The target is the putative ARAC-type regulatory protein from Enterobacteriaceae, possibly a single domain of it.

Target sequence: MISDKSVEKLLGKLSREIAQRTPCTGDFPTAVEGLELFRRNEPASPVSCLVPPSIVLVADGAKIMWVGGEPYEYNAEKFLITSLDLPASSEVLQASATRPCVGVAYKLDQRVLDGINCTGKPAARQKTRRGNGCRDRYSY

Starting binder, a nanobody numbered straight along the chain: EVQLQASGGGLVQAGGSLRLSCAASRSLSDFRRMGWYRQAPGKQRELVASIYDGGSTNYPDSVKGRFAISRDNAENTVYLQMNSLKPEDTAVYYCNTLDRKVRYFWGQGTQVTVSS

Predicted starting complex, target first:
């Protein structure tokens, strides 16, 4: 019975790596096309958003996606998968400045799924935060 | 299984204040978020204040700076202090809680009427 402690250690490492690459509340593109990191420093009431088809992993903290009035919590134990663009509301349920809610979102694109072929190249090359650094409202 | 009783509504002149109370049948520590919503006739119910278990609060711009949510864990009660009331604040006000299993509970409403 060792898996829970190993997973906790890996999630702790992942959350630290994300936090190092996310200076403030926001969504942060990476060099890998379709892959973004996110950080939320405090809880936030539901805000309307359109969620593209994605896989969203929360490494620390907790969020709720409200779809049609129904809440779906996602956290380090429960990831979110969406298969269509969804009109929804996103709530940050558990976050603080010392333990922010952090995670990774990967957009599901038909070409990306089909072209697992490694010929896909990163759309974003490096820091792409010009003009978009820290904002008040974000996806996911 | 959770009972929420809202009270403190009434009629008040514009510029006045009211304090709403929401008594819960369980310890407030059972809830990850508590909030106040309002619904005016013919309108959708809207959030006006929320407080999270760590103490953080959120308000829409329409009430920010005028309304304050707070809680008293010893009395299992959540409060909404409403100041500088305007006629457009007239509505039925509801309290609501979200527990650790993301179950959602509503209280009965209390009417707030702001006369000009």
């Amino acid at each position: 019975m060792i898996s829970d402690k190993s997973v906790e250690k890996l999630l702790g490492k992942l959350s630290r790596e994300i936090a190092q690459r996310t200076p403030c509340t926001g969504d942060f593109p990476t060099a890998v096309e379709g892959l973004e990191l996110f950080r939320r420093n405090e809880p936030a009431s539901p805000v309307s958003c359109l969620v593209p088809p994605s896989i969203v992993l929360v490494a620390d903290g907790a969020k709720i996606m409200w779809v049609g009035g129904e809440p779906y919590e996602y956290n380090a134990e429960k990831f979110l998968i969406t298969s269509l663009d969804l009109p929804a509301s996103s709530e940050v349920l558990q976050a603080s400045a010392t333990r922010p809610c952090v995670g990774v979102a990967y957009k599901l694109d038909q070409r990306v799924l089909d072209g697992i072929n490694c010929t896909g190249k990163p759309a974003a090359r490096q820091k792409t935060r010009r003009g978009n650094g820290c904002r008040d409202r974000y996806s996911y | 299984e959770v009972q929420l009783q809202a009270s403190g509504g009434g009629l008040v002149q514009a510029g006045g204040s009211l304090r709403l109370s929401c008594a819960a049948s369980r310890s407030l520590s059972d809830f990850r978020r508590m909030g106040w919503y309002r619904q005016a006739p013919g309108k959708q119910r809207e959030l006006v204040a929320s407080i999270y278990d760590g103490g953080s609060t959120n308000y829409p711009d329409s009430v920010k700076g005028r309304f304050a949510i707070s809680r008293d864990n010893a009395e299992n009660t959540v409060y909404l202090q409403m100041n500088s009331l305007k006629p457009e604040d007239t509505a039925v006000y509801y309290c609501n809680t979200l527990d650790r299993k993301v179950r959602y509970f509503w209280g009965q409403g209390t009417q707030v009427t702001v006369s000009s």

Every effect reported here rests on how a structure prediction model scored the interface; the structures and outcomes are all computed, and nothing was measured.

The first mutant carried V102R. Introducing this substitution into the binder was predicted to decrease its affinity for the target sharply. V102 sits in CDR3, where it lay against the target's I64, P71 and E73. With arginine there, the model no longer settled on a reliable placement, so there are no new contacts to read. Probably a long, charged side chain suited the nonpolar I64 and P71 poorly, even with the acidic E73 nearby. The parent sequence kept V102.

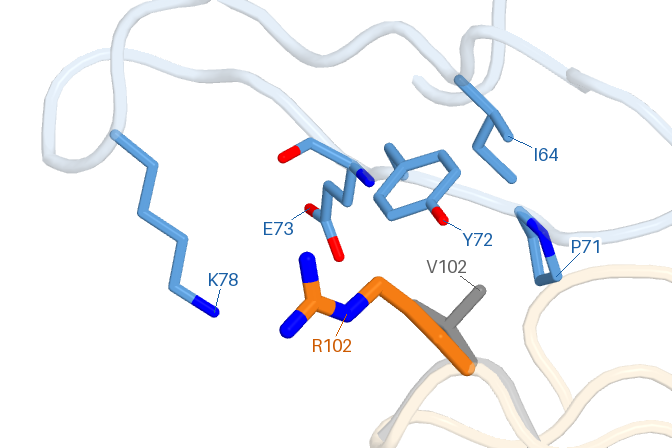
V102R in close-up, laid onto the parent's pose, with the old side chain in gray, the new one in orange and target residues I64, P71, Y72, E73 and K78 in blue. In every panel, a dashed line is a polar contact in that particular model; a bond that most other predictions lack is treated as absent in the text.

Next came L98N, also in CDR3. The predicted outcome of L98N was a large loss of binding to the target. L98 had been in nonpolar contact with the target's W66. Asparagine is of similar size but polar, and the model could not place this mutant with confidence. The likely reason is that an amide is a poor replacement for a greasy side chain against tryptophan. L98 stayed.

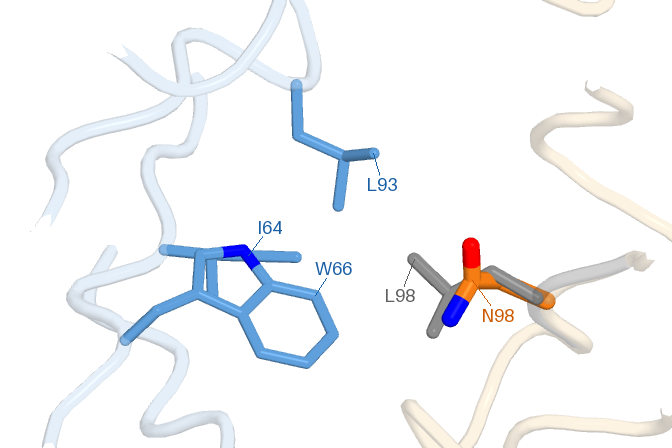
L98N laid onto the parent's pose, with target residues I64, W66 and L93.

The third mutant had R33S, in CDR1. R33S and predicted binding to the target: the direction was downward, and steeply so. In the parent sequence, R33 formed a salt bridge with the target's E91. Serine is short and uncharged, so it cannot replace that ionic contact, which may be why the predicted complex lost its definition. R33 was retained.

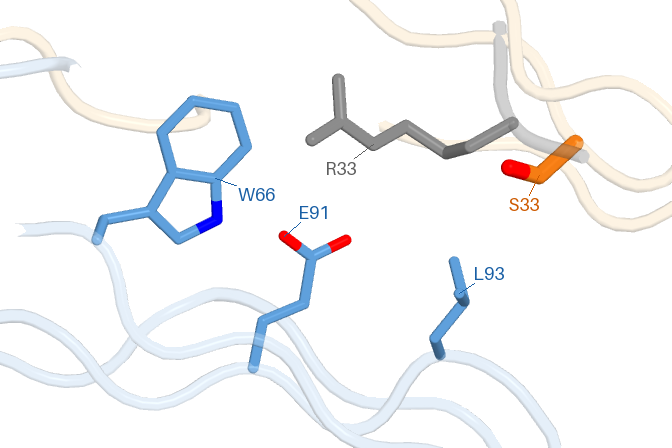
Close-up of R33S with target residues W66, E91 and L93.

Then two substitutions went in together, Y52N in CDR2 and Y104L in CDR3. With both in place, the parent sequence was predicted to be the better binder of the target by a wide margin. Y52 had packed against the target's P43, E91 and L93, while hydrogen bonding to E91 and to the backbone of A44 and S45. Y104 had rested on W66. No dependable pose came back for the double mutant, and this test alone can't say which substitution did the harm. Neither was kept.

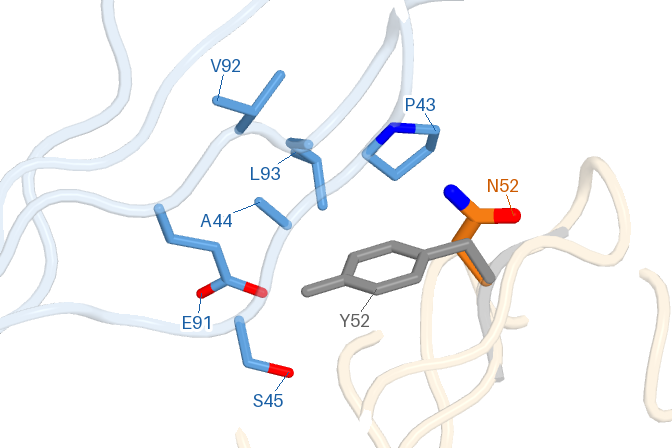
The Y52N part of the double mutant, laid onto the parent's pose, with target residues P43, A44, S45, E91, V92 and L93.

Y52V then tested position 52 by itself. Carrying Y52V, the complex with the target appeared far less stable than the parent's in the model. Valine is nonpolar, but it has neither the aromatic ring nor the hydroxyl that let tyrosine combine packing with hydrogen bonds to E91 and the A44 and S45 backbone. Losing that combination is a reasonable explanation for the unreliable pose. Y52 remained.

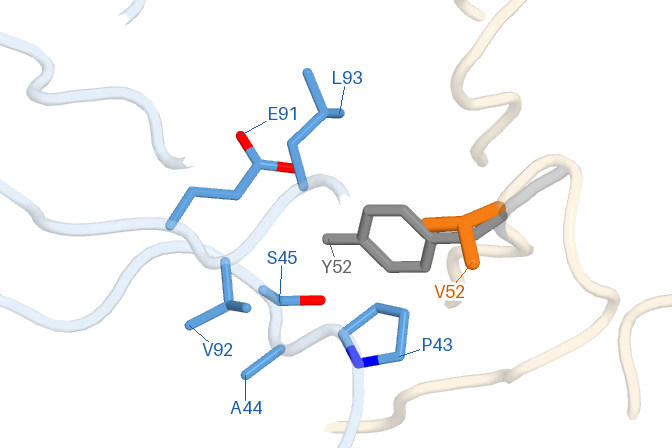
Y52V laid onto the parent's pose, with target residues P43, A44, S45, E91, V92 and L93.

The next mutant paired S56T with Y59N, both in CDR2. With S56T and Y59N, the binder was expected to bind more tightly, a plain improvement. T56 touched the target's P43 just as S56 had, and position 59 had no steady contact with the target before or after. The listed contacts therefore don't explain the gain, and since the substitutions arrived together, neither can be credited. Both were carried forward into a new parent sequence.

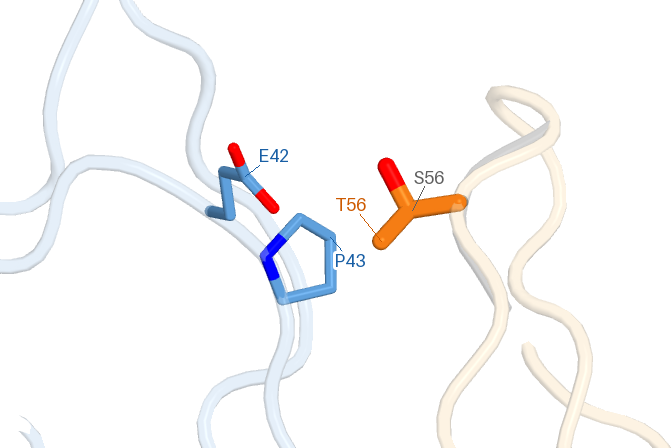
Close-up of S56T with target residues E42 and P43.

On that background, R32N in CDR1 was combined with L98I in CDR3. Introducing the pair was predicted to decrease the binder's affinity for the target, clearly but not drastically. R32 had made a salt bridge with E73, a hydrogen bond to Q94 and a packing contact with L93; N32 only packed against L93 and Q94. L98 had lain against W66 and L93, whereas I98 made marginal contact with I64 and L93. The unaltered Y104 also lost its hydrogen bond to the backbone of G69. Asparagine's lack of charge accounts for the missing salt bridge, but the share of blame between the two is unknown. Both were dropped.

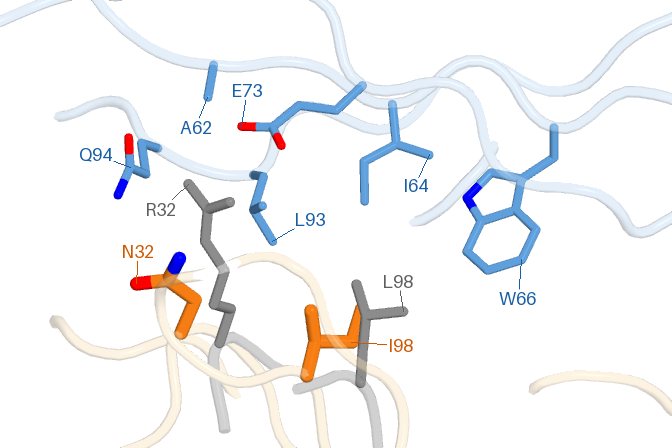
R32N and L98I in close-up, with target residues A62, I64, W66, E73, L93 and Q94.

Y52N came back, this time alone and on the newer parent sequence. The predicted outcome of Y52N was a large loss of binding to the target. Y52 here packed against P43, A44, E91 and L93 and kept its hydrogen bonds to E91 and the backbone of A44 and S45. Asparagine is polar but much smaller and not aromatic, so it probably could not cover the same surface, and the model gave no trustworthy placement. Y52 stayed once more.

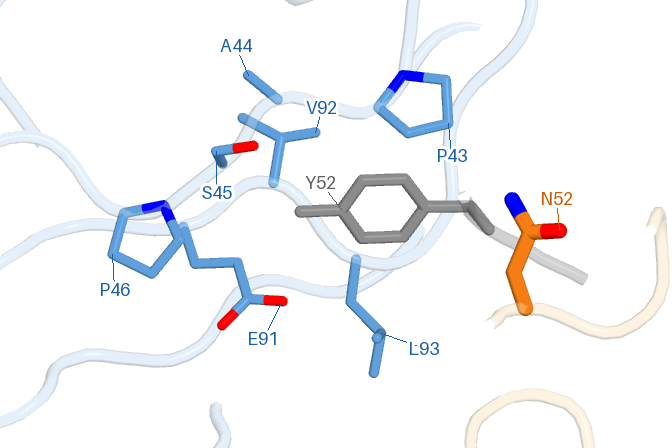
Close-up of Y52N with target residues P43, A44, S45, P46, E91, V92 and L93.

R33L and N58F were then introduced together. For R33L plus N58F and predicted binding to the target, the direction was strongly downward. R33 had its salt bridge with E91, while N58, in CDR2, packed against A44 and S45 and hydrogen bonded to S45, including its backbone. Leucine has no charge to offer E91, and phenylalanine's side chain cannot hydrogen bond as asparagine's does. Either change could have contributed to the uncertain pose. Neither went forward.

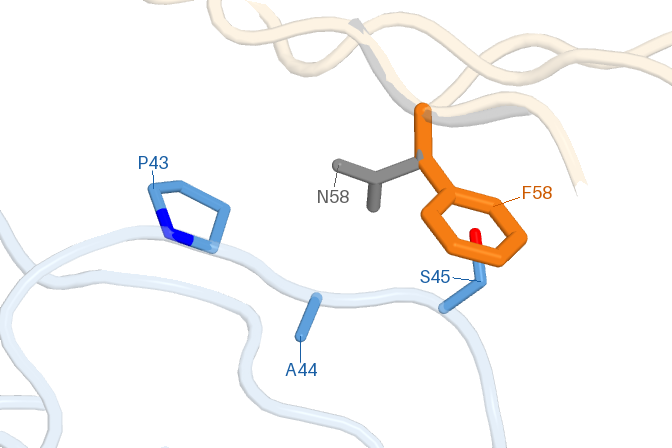
The N58F part of the double mutant, laid onto the parent's pose, with target residues P43, A44 and S45.

Another double mutant joined Y52I to L98D. Were it to go ahead, the parent sequence would remain much the better binder of the target, according to the prediction. Isoleucine lacks tyrosine's ring and hydroxyl at the P43, A44, S45, E91 and L93 surface. Aspartate puts a negative charge where L98 had been lying against W66 and L93. Both look like poor chemical matches, though their effects can't be separated, and the binding pose was unresolved. Y52 and L98 were kept.

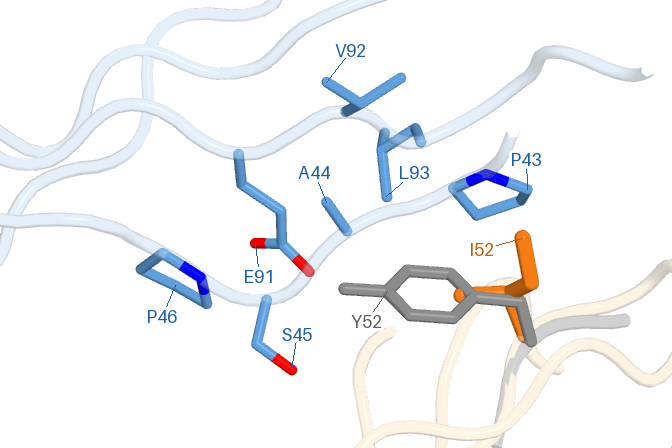
The Y52I part of the double mutant, laid onto the parent's pose, with target residues P43, A44, S45, P46, E91, V92 and L93.

L98G and V102M were tried next as a CDR3 pair. Carrying both, the complex with the target appeared far less stable than the parent's in the model. Glycine has no side chain with which to replace L98 on W66 and L93. Methionine is still nonpolar, but longer and more flexible than the valine that had sat against P71 and E73. The missing leucine side chain is a likely contributor, but V102M was not isolated, and no firm pose emerged. The parent sequence was unchanged.

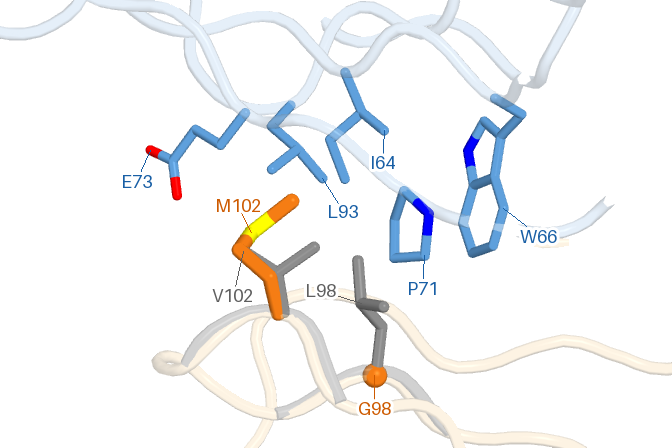
V102M and L98G laid onto the parent's pose, with target residues I64, W66, P71, E73 and L93.

T56D revisited the threonine adopted earlier. With T56D, the binder was expected to bind much less tightly. T56 had been packed against P43. Aspartate is close to threonine in size but brings a negative charge, which a nonpolar proline does nothing to balance; that is the probable problem, although the model offered no reliable contacts to confirm it. T56 stayed.

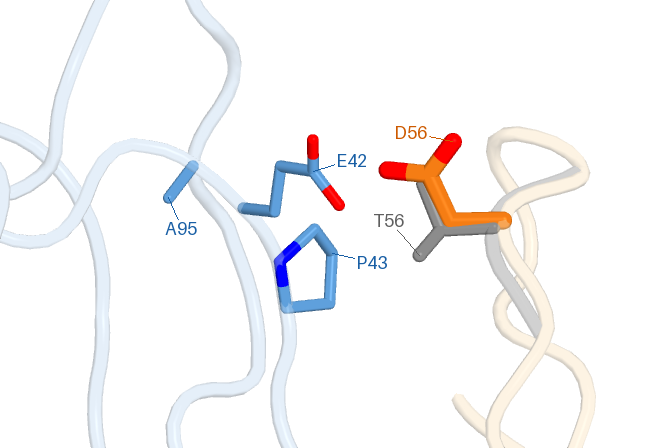
T56D laid onto the parent's pose, with target residues E42, P43 and A95.

Y52V was also repeated on the newer parent sequence. Introducing it was again predicted to decrease the binder's affinity for the target severely. Y52's packing against P43, A44, E91 and L93, and its hydrogen bonds to E91 and the A44 and S45 backbone, had no dependable successor. The same inference holds as before: valine is too small and cannot hydrogen bond through its side chain. Y52 was kept.

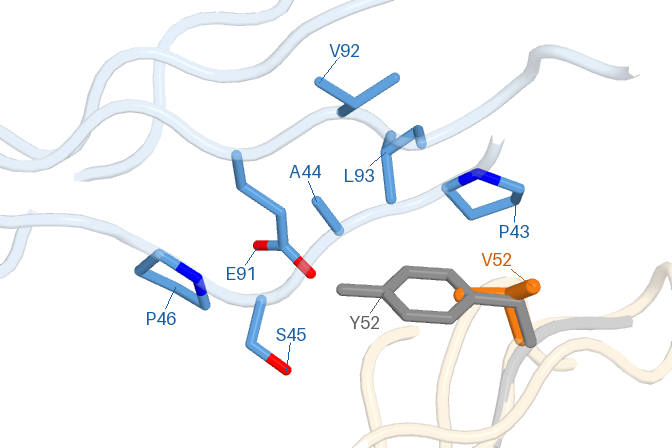
Y52V laid onto the parent's pose, with target residues P43, A44, S45, P46, E91, V92 and L93.

Position 33 then received R33H. The predicted outcome of R33H was no real change in binding to the target. The pose itself did change, however: R33's salt bridge with E91 was gone, and H33 packed against the target's P29 instead. Histidine's ring can make a nonpolar contact of that kind, but the similar result came from a different arrangement, so it doesn't show that histidine can stand in for arginine opposite E91. R33 was retained.

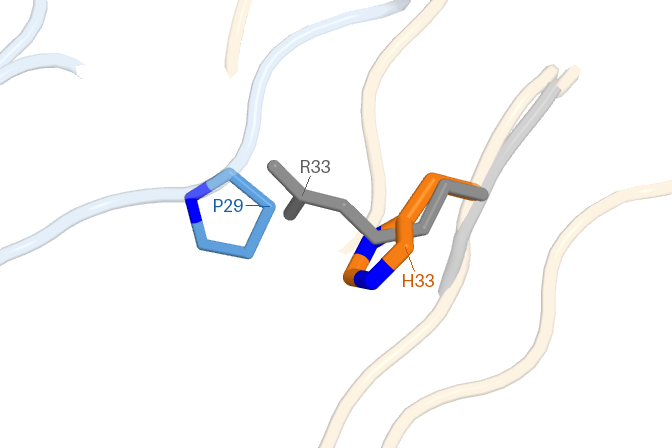
R33H in close-up, with the old binder laid onto the new pose and target residue P29 drawn.

Y104Q was the next substitution. Y104Q and predicted binding to the target: the direction was upward, by a plain margin. Y104 had packed against W66 and P71 and hydrogen bonded to the backbone of G69. Q104 kept the W66 contact and the G69 hydrogen bond but gave up P71. Glutamine's polar side chain can plausibly serve both remaining roles, though the contacts don't say why it did better than tyrosine. Y104Q was carried forward, alongside S56T and Y59N.

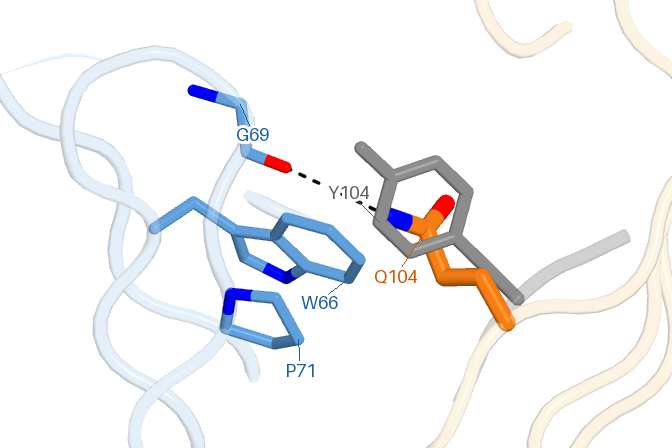
Close-up of Y104Q with target residues W66, G69 and P71.

L98F followed on this updated parent sequence. Had it gone ahead, the parent sequence would have been by far the better binder of the target, by the model's estimate. L98 was packed against W66. Phenylalanine is also nonpolar, so loss of greasiness can't be the explanation; its larger, rigid ring may simply have fitted badly. The pose was too uncertain to check. L98 stayed.

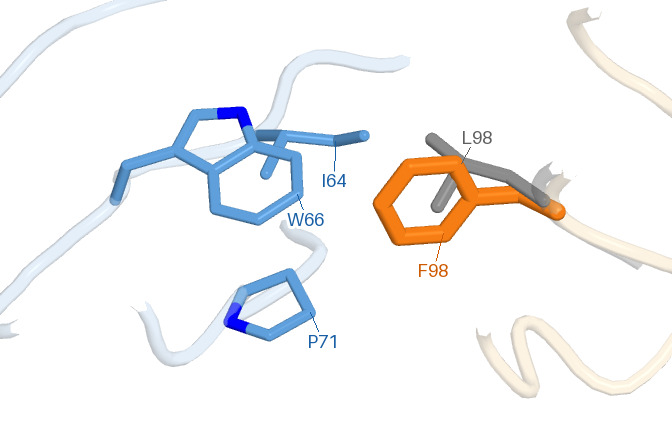
L98F laid onto the parent's pose, with target residues I64, W66 and P71.

The last mutant combined R33N with N58H. Carrying both, the complex with the target appeared far less stable than the parent's in the model. Asparagine cannot maintain R33's salt bridge with E91. N58 had packed against A44 and S45 and hydrogen bonded to S45, and histidine is a bulkier, differently shaped replacement. The pose was not resolved, and the two effects remain entangled. Both were rejected.

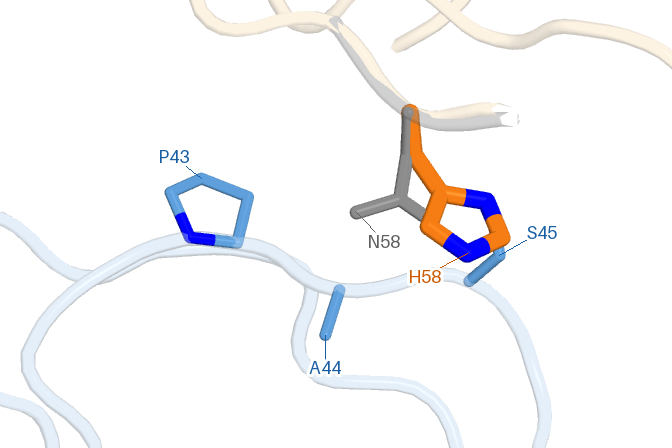
The N58H part of the double mutant, laid onto the parent's pose, with target residues P43, A44 and S45.

The overall best is therefore the starting binder with S56T, Y59N and Y104Q, predicted to be far better than where it began.

Final binder sequence: EVQLQASGGGLVQAGGSLRLSCAASRSLSDFRRMGWYRQAPGKQRELVASIYDGGTTNNPDSVKGRFAISRDNAENTVYLQMNSLKPEDTAVYYCNTLDRKVRQFWGQGTQVTVSS

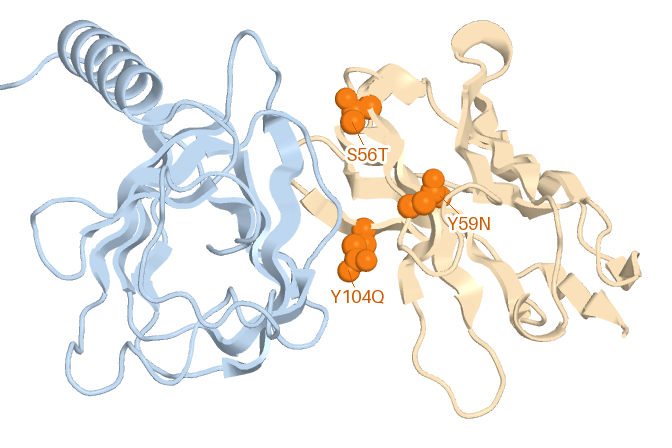
The whole final complex, with the target in pale blue, the binder in pale orange and the side chains that differ from the start as orange spheres.

As for what this target wants from a binder, the predictions favor tyrosine at 52 most clearly: asparagine and valine each failed there alone, on both backgrounds tried. Leucine is favored at 98 against W66; asparagine and phenylalanine failed singly, so being nonpolar is not enough and size seems to matter. At 102, keep a compact nonpolar residue and avoid arginine; methionine remains untested alone. Arginine at 33 suits E91, and serine was a poor substitute, while histidine scored similarly only in another pose. R32 pairs with E73, and N58 bonds with S45, so both are sensible to keep, but their replacements were only tested in company. Near P43, threonine at 56 is acceptable and aspartate is best avoided. At 104, glutamine is preferred over tyrosine, retaining contact with W66 and G69. Position 59 has no steady contact, so the benefit of its asparagine is unproven.